Interviewer: The target is an MPN domain-containing protein from Bacillaceae.

Target sequence: MNQLSFVSERTDSSLVKESVERLYEVEGDVSNLNLSELLCLMIGTGTKKTSLQQMVNQILDMKREYGLKGLTVERVMTIEGFTKRKAEMFIAALELGRRVYNEKAESRYVIRSPKDAADFLEYLKDYNQEHFVALFLNTKNEVLLKKTIFKGSLNASIVHPREIFNEALMRSAASVIVAHNHPSGHSAPSREDIEVTKRLVKVGKIVGIEVLDHVIVAANDFTSIKEKGHV

Starting minibinder: MSGKSGFSVNPDESNGYIWTAVARGADGRVFTKTFKDEDDMRALLDIVLDVIDDNEEESEDDLVALLIDALEAAQ

Here is the predicted structure of the unmutated complex.
Amino acid sequence: MNQLSFVSERTDSSLVKESVERLYEVEGDVSNLNLSELLCLMIGTGTKKTSLQQMVNQILDMKREYGLKGLTVERVMTIEGFTKRKAEMFIAALELGRRVYNEKAESRYVIRSPKDAADFLEYLKDYNQEHFVALFLNTKNEVLLKKTIFKGSLNASIVHPREIFNEALMRSAASVIVAHNHPSGHSAPSREDIEVTKRLVKVGKIVGIEVLDHVIVAANDFTSIKEKGHV
Amino acid sequence: MSGKSGFSVNPDESNGYIWTAVARGADGRVFTKTFKDEDDMRALLDIVLDVIDDNEEESEDDLVALLIDALEAAQ
């Protein structure tokens, strides 16, 4: 953004709205907004009597008392500027967000075999360099999180257990599967692939988070290092 | 050894703000700490992983013993 388009005589509500719009335009997307900024965007405008920021502040006060889950149309309508329709739209947006969140939880991918892991990570075949990823699993073998650990030529000294096990412990993962792609199109493991796997398995035994496998994905096939007997 | 030797961190089921860290050695020593602050938990995990990284050539049982020593010293 090369230029601000502010007019010095604008209202506080208009200035806040423009600042939110500018942050969105400059830094990319909605995910960069803090809670207050998100609420400004959702509510959109204030009134002659109550600025947008004042309406947002009252929502934040209610969040401290009831939590966002405790907001109802009736409670939100106690705020000057919230008509029944505005309150209904606000609560509907929260309900939509809840349903989106629950949709992901209900559709979690289950890993029952090395093939399931390879299928989940099929997109790795499209990369021109190696991507090393970790899948963090719960006790039901559902994928809690997929995280890219490293991009580039795999080297045992570059793949550091700290990045994998810090995440696993924070997520209370029961187990981990690691994987990477071979842009060459050949899924056979290298010496480094095997050494990295052995190191991660050893750390996992000590930390109590089992490393179940290292799966190598290539254009037409995959290899499970565990099934090959290397670990 | 019949029991698991190692380290774990689990959230408290009654309060999502509390974690319990347990390290159990092959010699029967046990380190247990309950804490509430995520930053303190990350600091403790950093100690654990530093010990493991610095002592990769040790046996699993010896590593856990060193781990318990380091965790007790950091209290």

Designer: Every structure and every effect of a substitution here is computed, not measured.

Interviewer: What happens to binding when the binder carries F7N?

Designer: Binding is predicted to deteriorate. F7, on the binder's first strand, rests against target V207 and makes a backbone hydrogen bond with target I206. The mutant has no reliable pose, so I can only infer that polar asparagine suits this hydrophobic patch poorly. The starting design remains the parent.

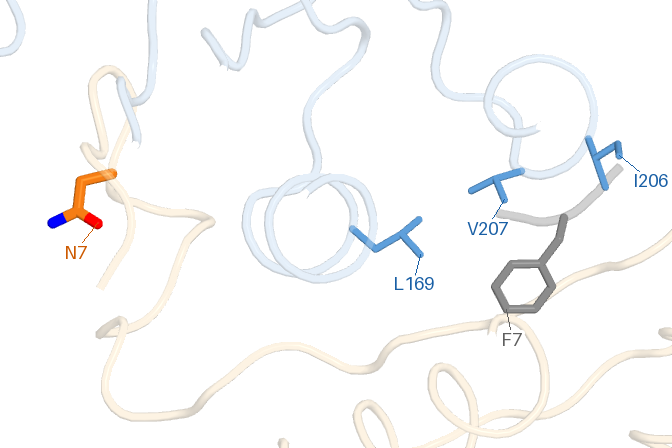
F7N laid onto the parent's pose near target L169, I206 and V207, with the old side chain gray, the new orange and target residues blue. Only one of the repeated predictions is pictured each time, with dashes for its possible hydrogen bonds; the discussion ignores those that don't recur across predictions.

Interviewer: Should I expect L49M with E60I to leave binding intact, or change it?

Designer: Expect it to stay intact. On the binder's first helix, L49 touches target R162, while methionine also reaches P161 and V203. Position 60, on its second helix, lies against target K205 and I206 either way. The parent stays.

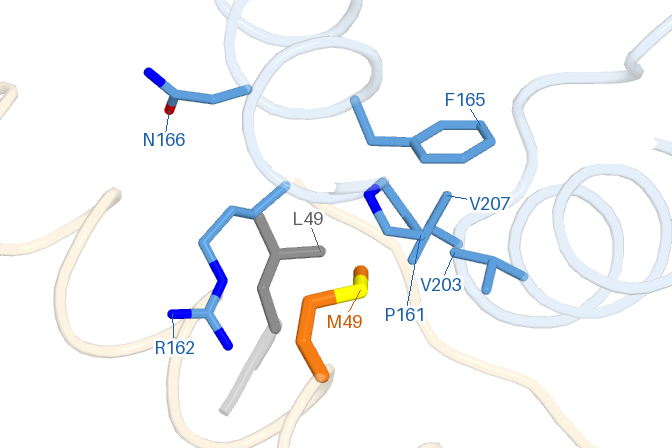
L49M among target P161, R162, F165 and V203.

Interviewer: Characterise the effect of P11L with K36R.

Designer: Favourable: predicted binding improves, and this becomes the parent. Binder strand position 11 only grazes target S172 before and after, and loop position 36 has no steady contact. The pose shifts, but these contacts don't explain the gain.

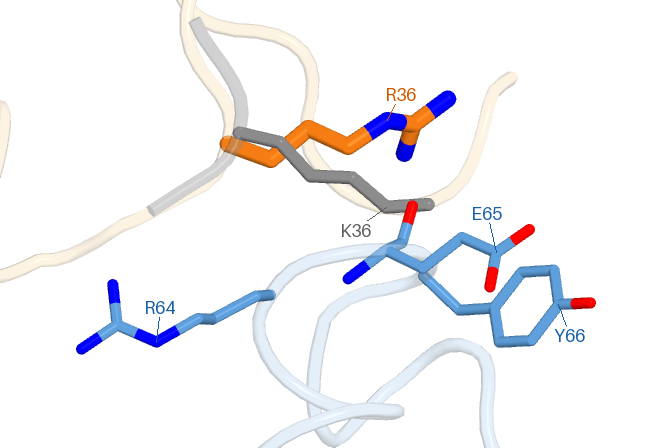
K36R near target R64, E65 and Y66, with the old binder laid onto the new pose.

Interviewer: What happens with M41W and R42F, both on the first helix?

Designer: Modelled binding deteriorates, so neither is kept. Binder M41 touches target L169 and M170; tryptophan meets L169 and V207 and hydrogen-bonds to N166. Binder R42 brushes target N166, whereas phenylalanine presses against it and R162. Elsewhere, binder W19 loses target M170 and binder L45 loses target N166, suggesting that the added bulk disturbs neighbouring packing.

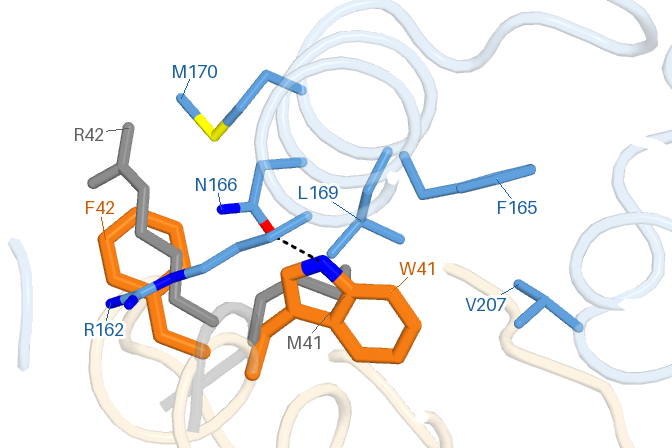
M41W and R42F beside target R162, N166, L169 and M170.

Interviewer: Should I expect I52Y to change binding?

Designer: Yes, greatly for the worse, by the prediction. I52, on the binder's first helix, nestles against target K202, V203 and I206. The mutant cannot be placed with confidence; perhaps tyrosine is too large for that space. Isoleucine stays.

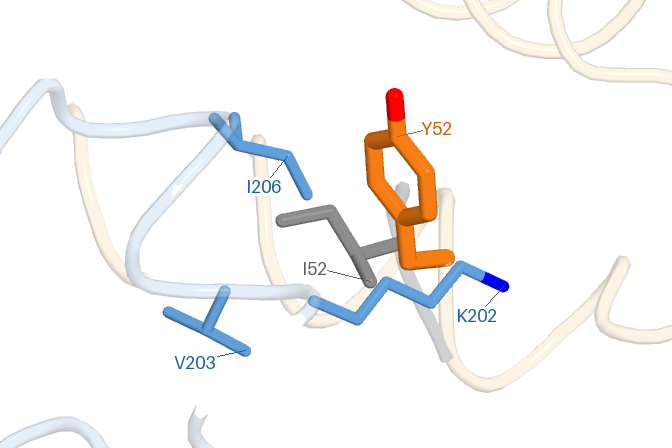
I52Y with target K202, V203 and I206.

Interviewer: Characterise E13Y with R36I.

Designer: Unfavourable: computed binding suffers, and the parent stands. Neither binder loop position holds a steady target contact before or after, so the contacts offer no explanation.

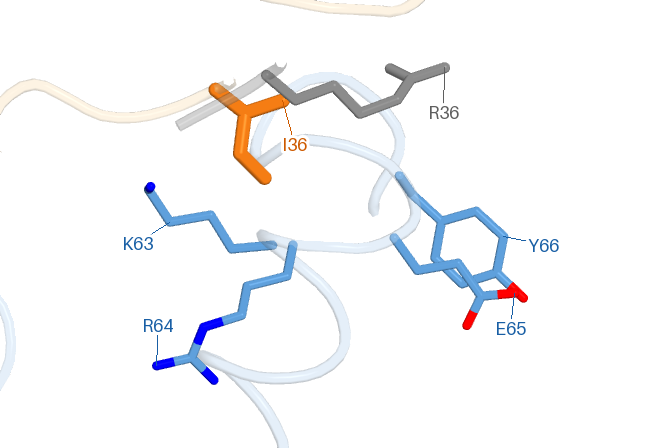
R36I near target K63, R64, E65 and Y66.

Interviewer: What happens when the binder carries M41K and E56Y?

Designer: Binding is expected to deteriorate, so both are dropped. Lysine only skims target L169 and M170, where methionine sits snugly. Tyrosine, in the loop between the binder's helices, keeps the backbone hydrogen bond to target K202 and adds packing there and on R199.

The pose shifts: binder D50 and D53 gain salt bridges to target R162, but binder V9, W19 and L49 lose packing contacts. A charge beside a hydrophobic patch may be the cost, though neither substitution is isolated.

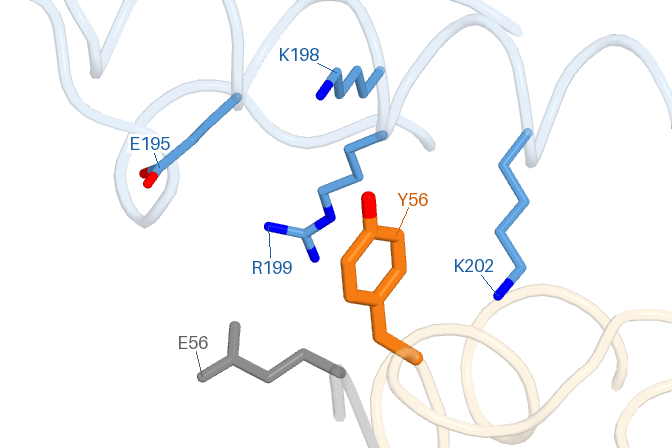
E56Y beside target R199 and K202.

Interviewer: Should I expect L49M alone to leave binding intact?

Designer: Expect a change for the better, making this the parent. Leucine contacts target P161, R162 and V203; flexible methionine lies against R162 and F165, and sulfur often pairs well with aromatic rings. In the shifted pose, binder F7 and W19 gain hydrogen bonds to the backbones of target I206 and M170, and binder R42 pairs with target E167, though some packing is lost elsewhere.

The earlier, neutral mutant with L49M includes E60I and lacks P11L and K36R, so the benefit seems to depend on context.

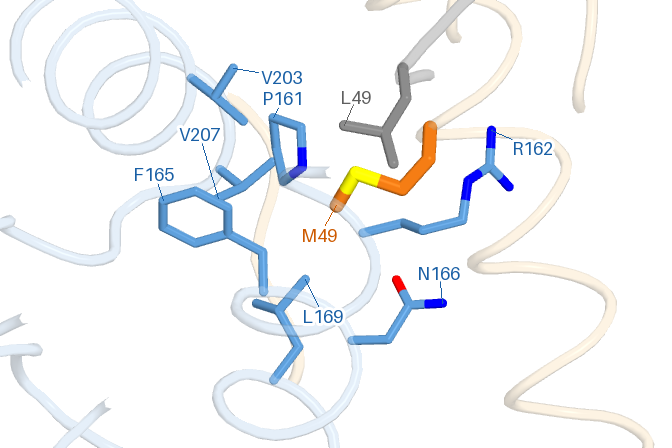
L49M among target P161, R162, F165 and V203.

Interviewer: Characterise the effect of D53E.

Designer: Favourable: modelled binding improves, and the substitution is carried forward. Aspartate on the binder's first helix already forms a salt bridge with target R162. Glutamate keeps it, hydrogen-bonds to that residue's backbone and touches target P161. Its extra methylene plausibly gives the same charge better reach.

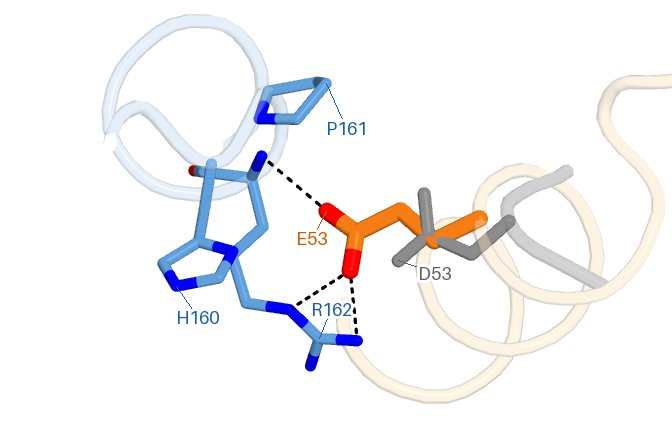
D53E beside target H160, P161 and R162.

Interviewer: What happens with L67I?

Designer: Predicted binding stays about level, so the parent is unchanged. Either isomer, on the binder's second helix, only grazes target I206. Binder L63 gains contact with that residue, while binder W19 loses its hydrogen bond to target M170.

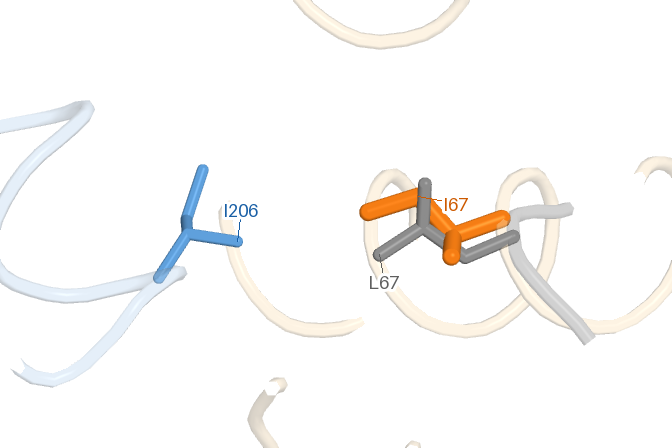
L67I near target I206.

Interviewer: Should I expect M49S with L63Y to change binding?

Designer: Yes, expect it to be far worse; neither is kept. Serine touches target P161 instead of methionine's partners, R162 and F165. Tyrosine, on the binder's second helix, meets target I206 more fully than leucine. The pose moves, and despite some new contacts, binder F7 and W19 lose their hydrogen bonds and R42 its salt bridge. Small, polar serine may leave a gap, but tyrosine could share the blame.

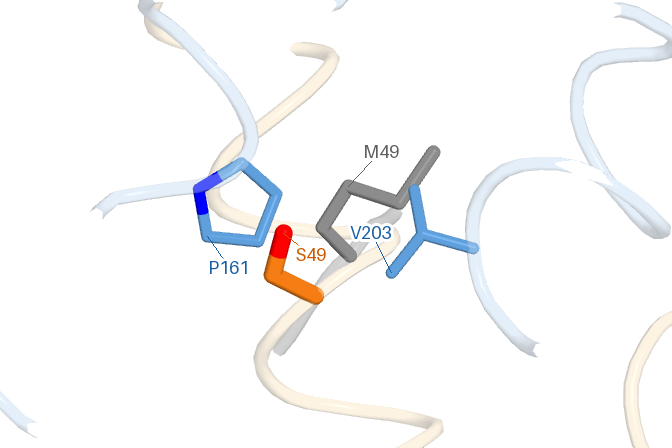
M49S near target P161 and V203, with the old binder laid onto the new pose.

Interviewer: Characterise Y17P with L63I.

Designer: Favourable: computed binding improves, giving a new parent. Isoleucine settles against target I206, which leucine hardly reaches. Binder position 17 has no steady contact either way, though proline might stiffen its loop. Either substitution could contribute.

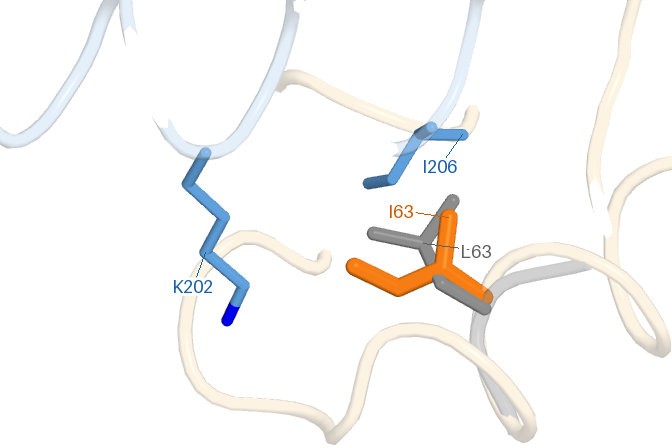
L63I near target K202 and I206, with the old binder laid onto the new pose.

Interviewer: What happens when the binder carries W19Y?

Designer: Binding is predicted to stay roughly level, and tryptophan remains. On the binder's second strand, tyrosine still leans on target M170 but lacks the hydrogen bond to its backbone. That bond appears dispensable, as with L67I.

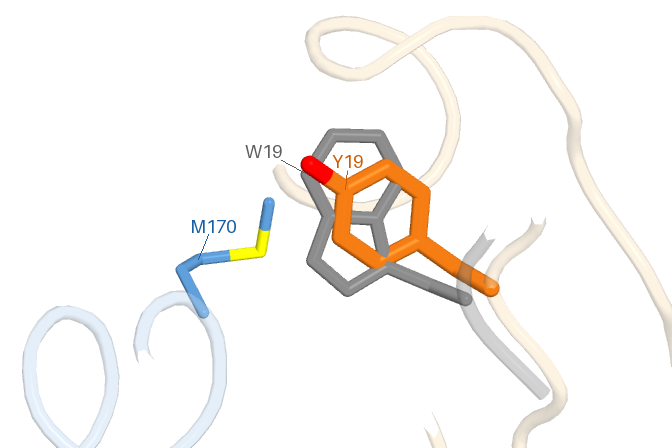
W19Y beside target M170.

Interviewer: Should I expect F7A with R36M to leave binding intact?

Designer: No, modelled binding is far worse, so the parent stays. Alanine makes backbone hydrogen bonds with target I206 and G208 but gives up the ring's packing on L169 and V207. Methionine loses arginine's faint contact with target K63 and R64. Binder W19, R42 and D46 also lose polar contacts. Given F7N, I suspect the missing ring, although R36M may matter too.

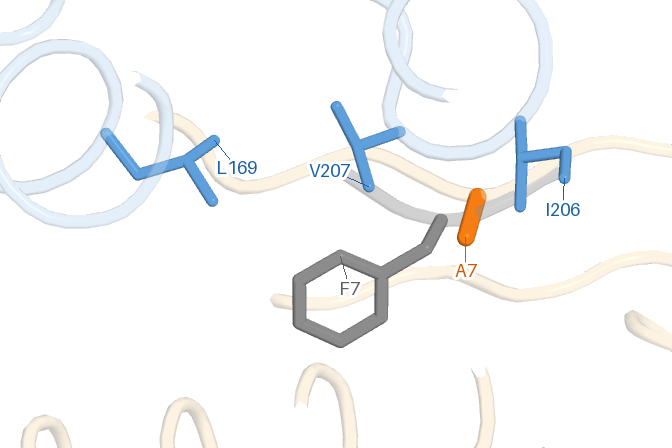
F7A beside target L169, I206 and V207.

Interviewer: Characterise D46E with E58Y.

Designer: Neutral: predicted binding is essentially unaltered, and neither is adopted. Either acid on the binder's first helix forms a salt bridge with target R162 and a hydrogen bond with N166. Binder loop position 58 bonds to target K202 through its own backbone, which may explain its tolerance.

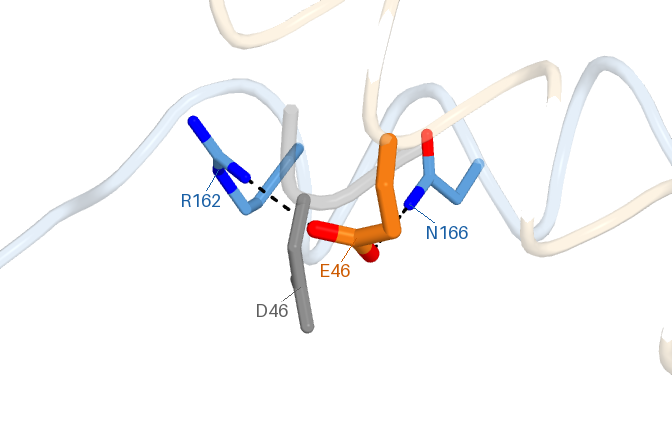
D46E beside target R162 and N166.

Interviewer: Which design is best overall?

Designer: The one carrying P11L, Y17P, K36R, L49M, D53E and L63I. It is predicted to bind far better than the start, with a confidently modelled interface.

Final sequence: MSGKSGFSVNLDESNGPIWTAVARGADGRVFTKTFRDEDDMRALLDIVMDVIEDNEEESEDDIVALLIDALEAAQ

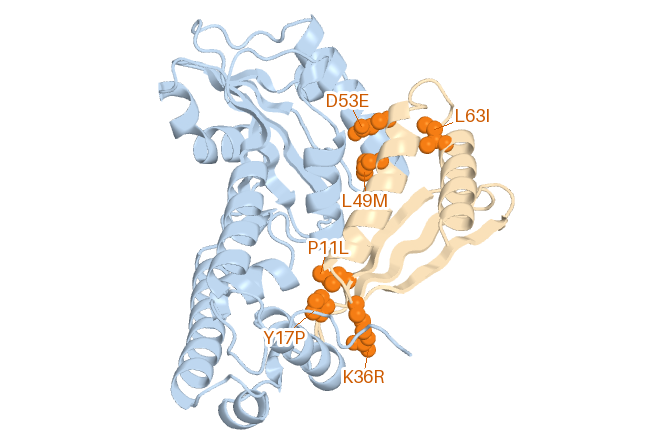
The final complex, with the target pale blue, the binder pale orange and side chains that differ from the start as orange spheres.

Interviewer: What does this target want from a binder?

Designer: The predictions favour well-fitted hydrophobic side chains: binder F7 against target L169 and V207, M49 against target R162 and F165, I52 and I63 against target I206, and M41 and an aromatic at 19 against target M170. They also favour acids at binder 46, 50 and 53 around target R162, with glutamate preferred at 53.

They disfavour losing the binder's ring at 7 or putting tyrosine at 52. Paired substitutions argue, less certainly, against serine at 49, lysine at 41, and aromatics at both 41 and 42.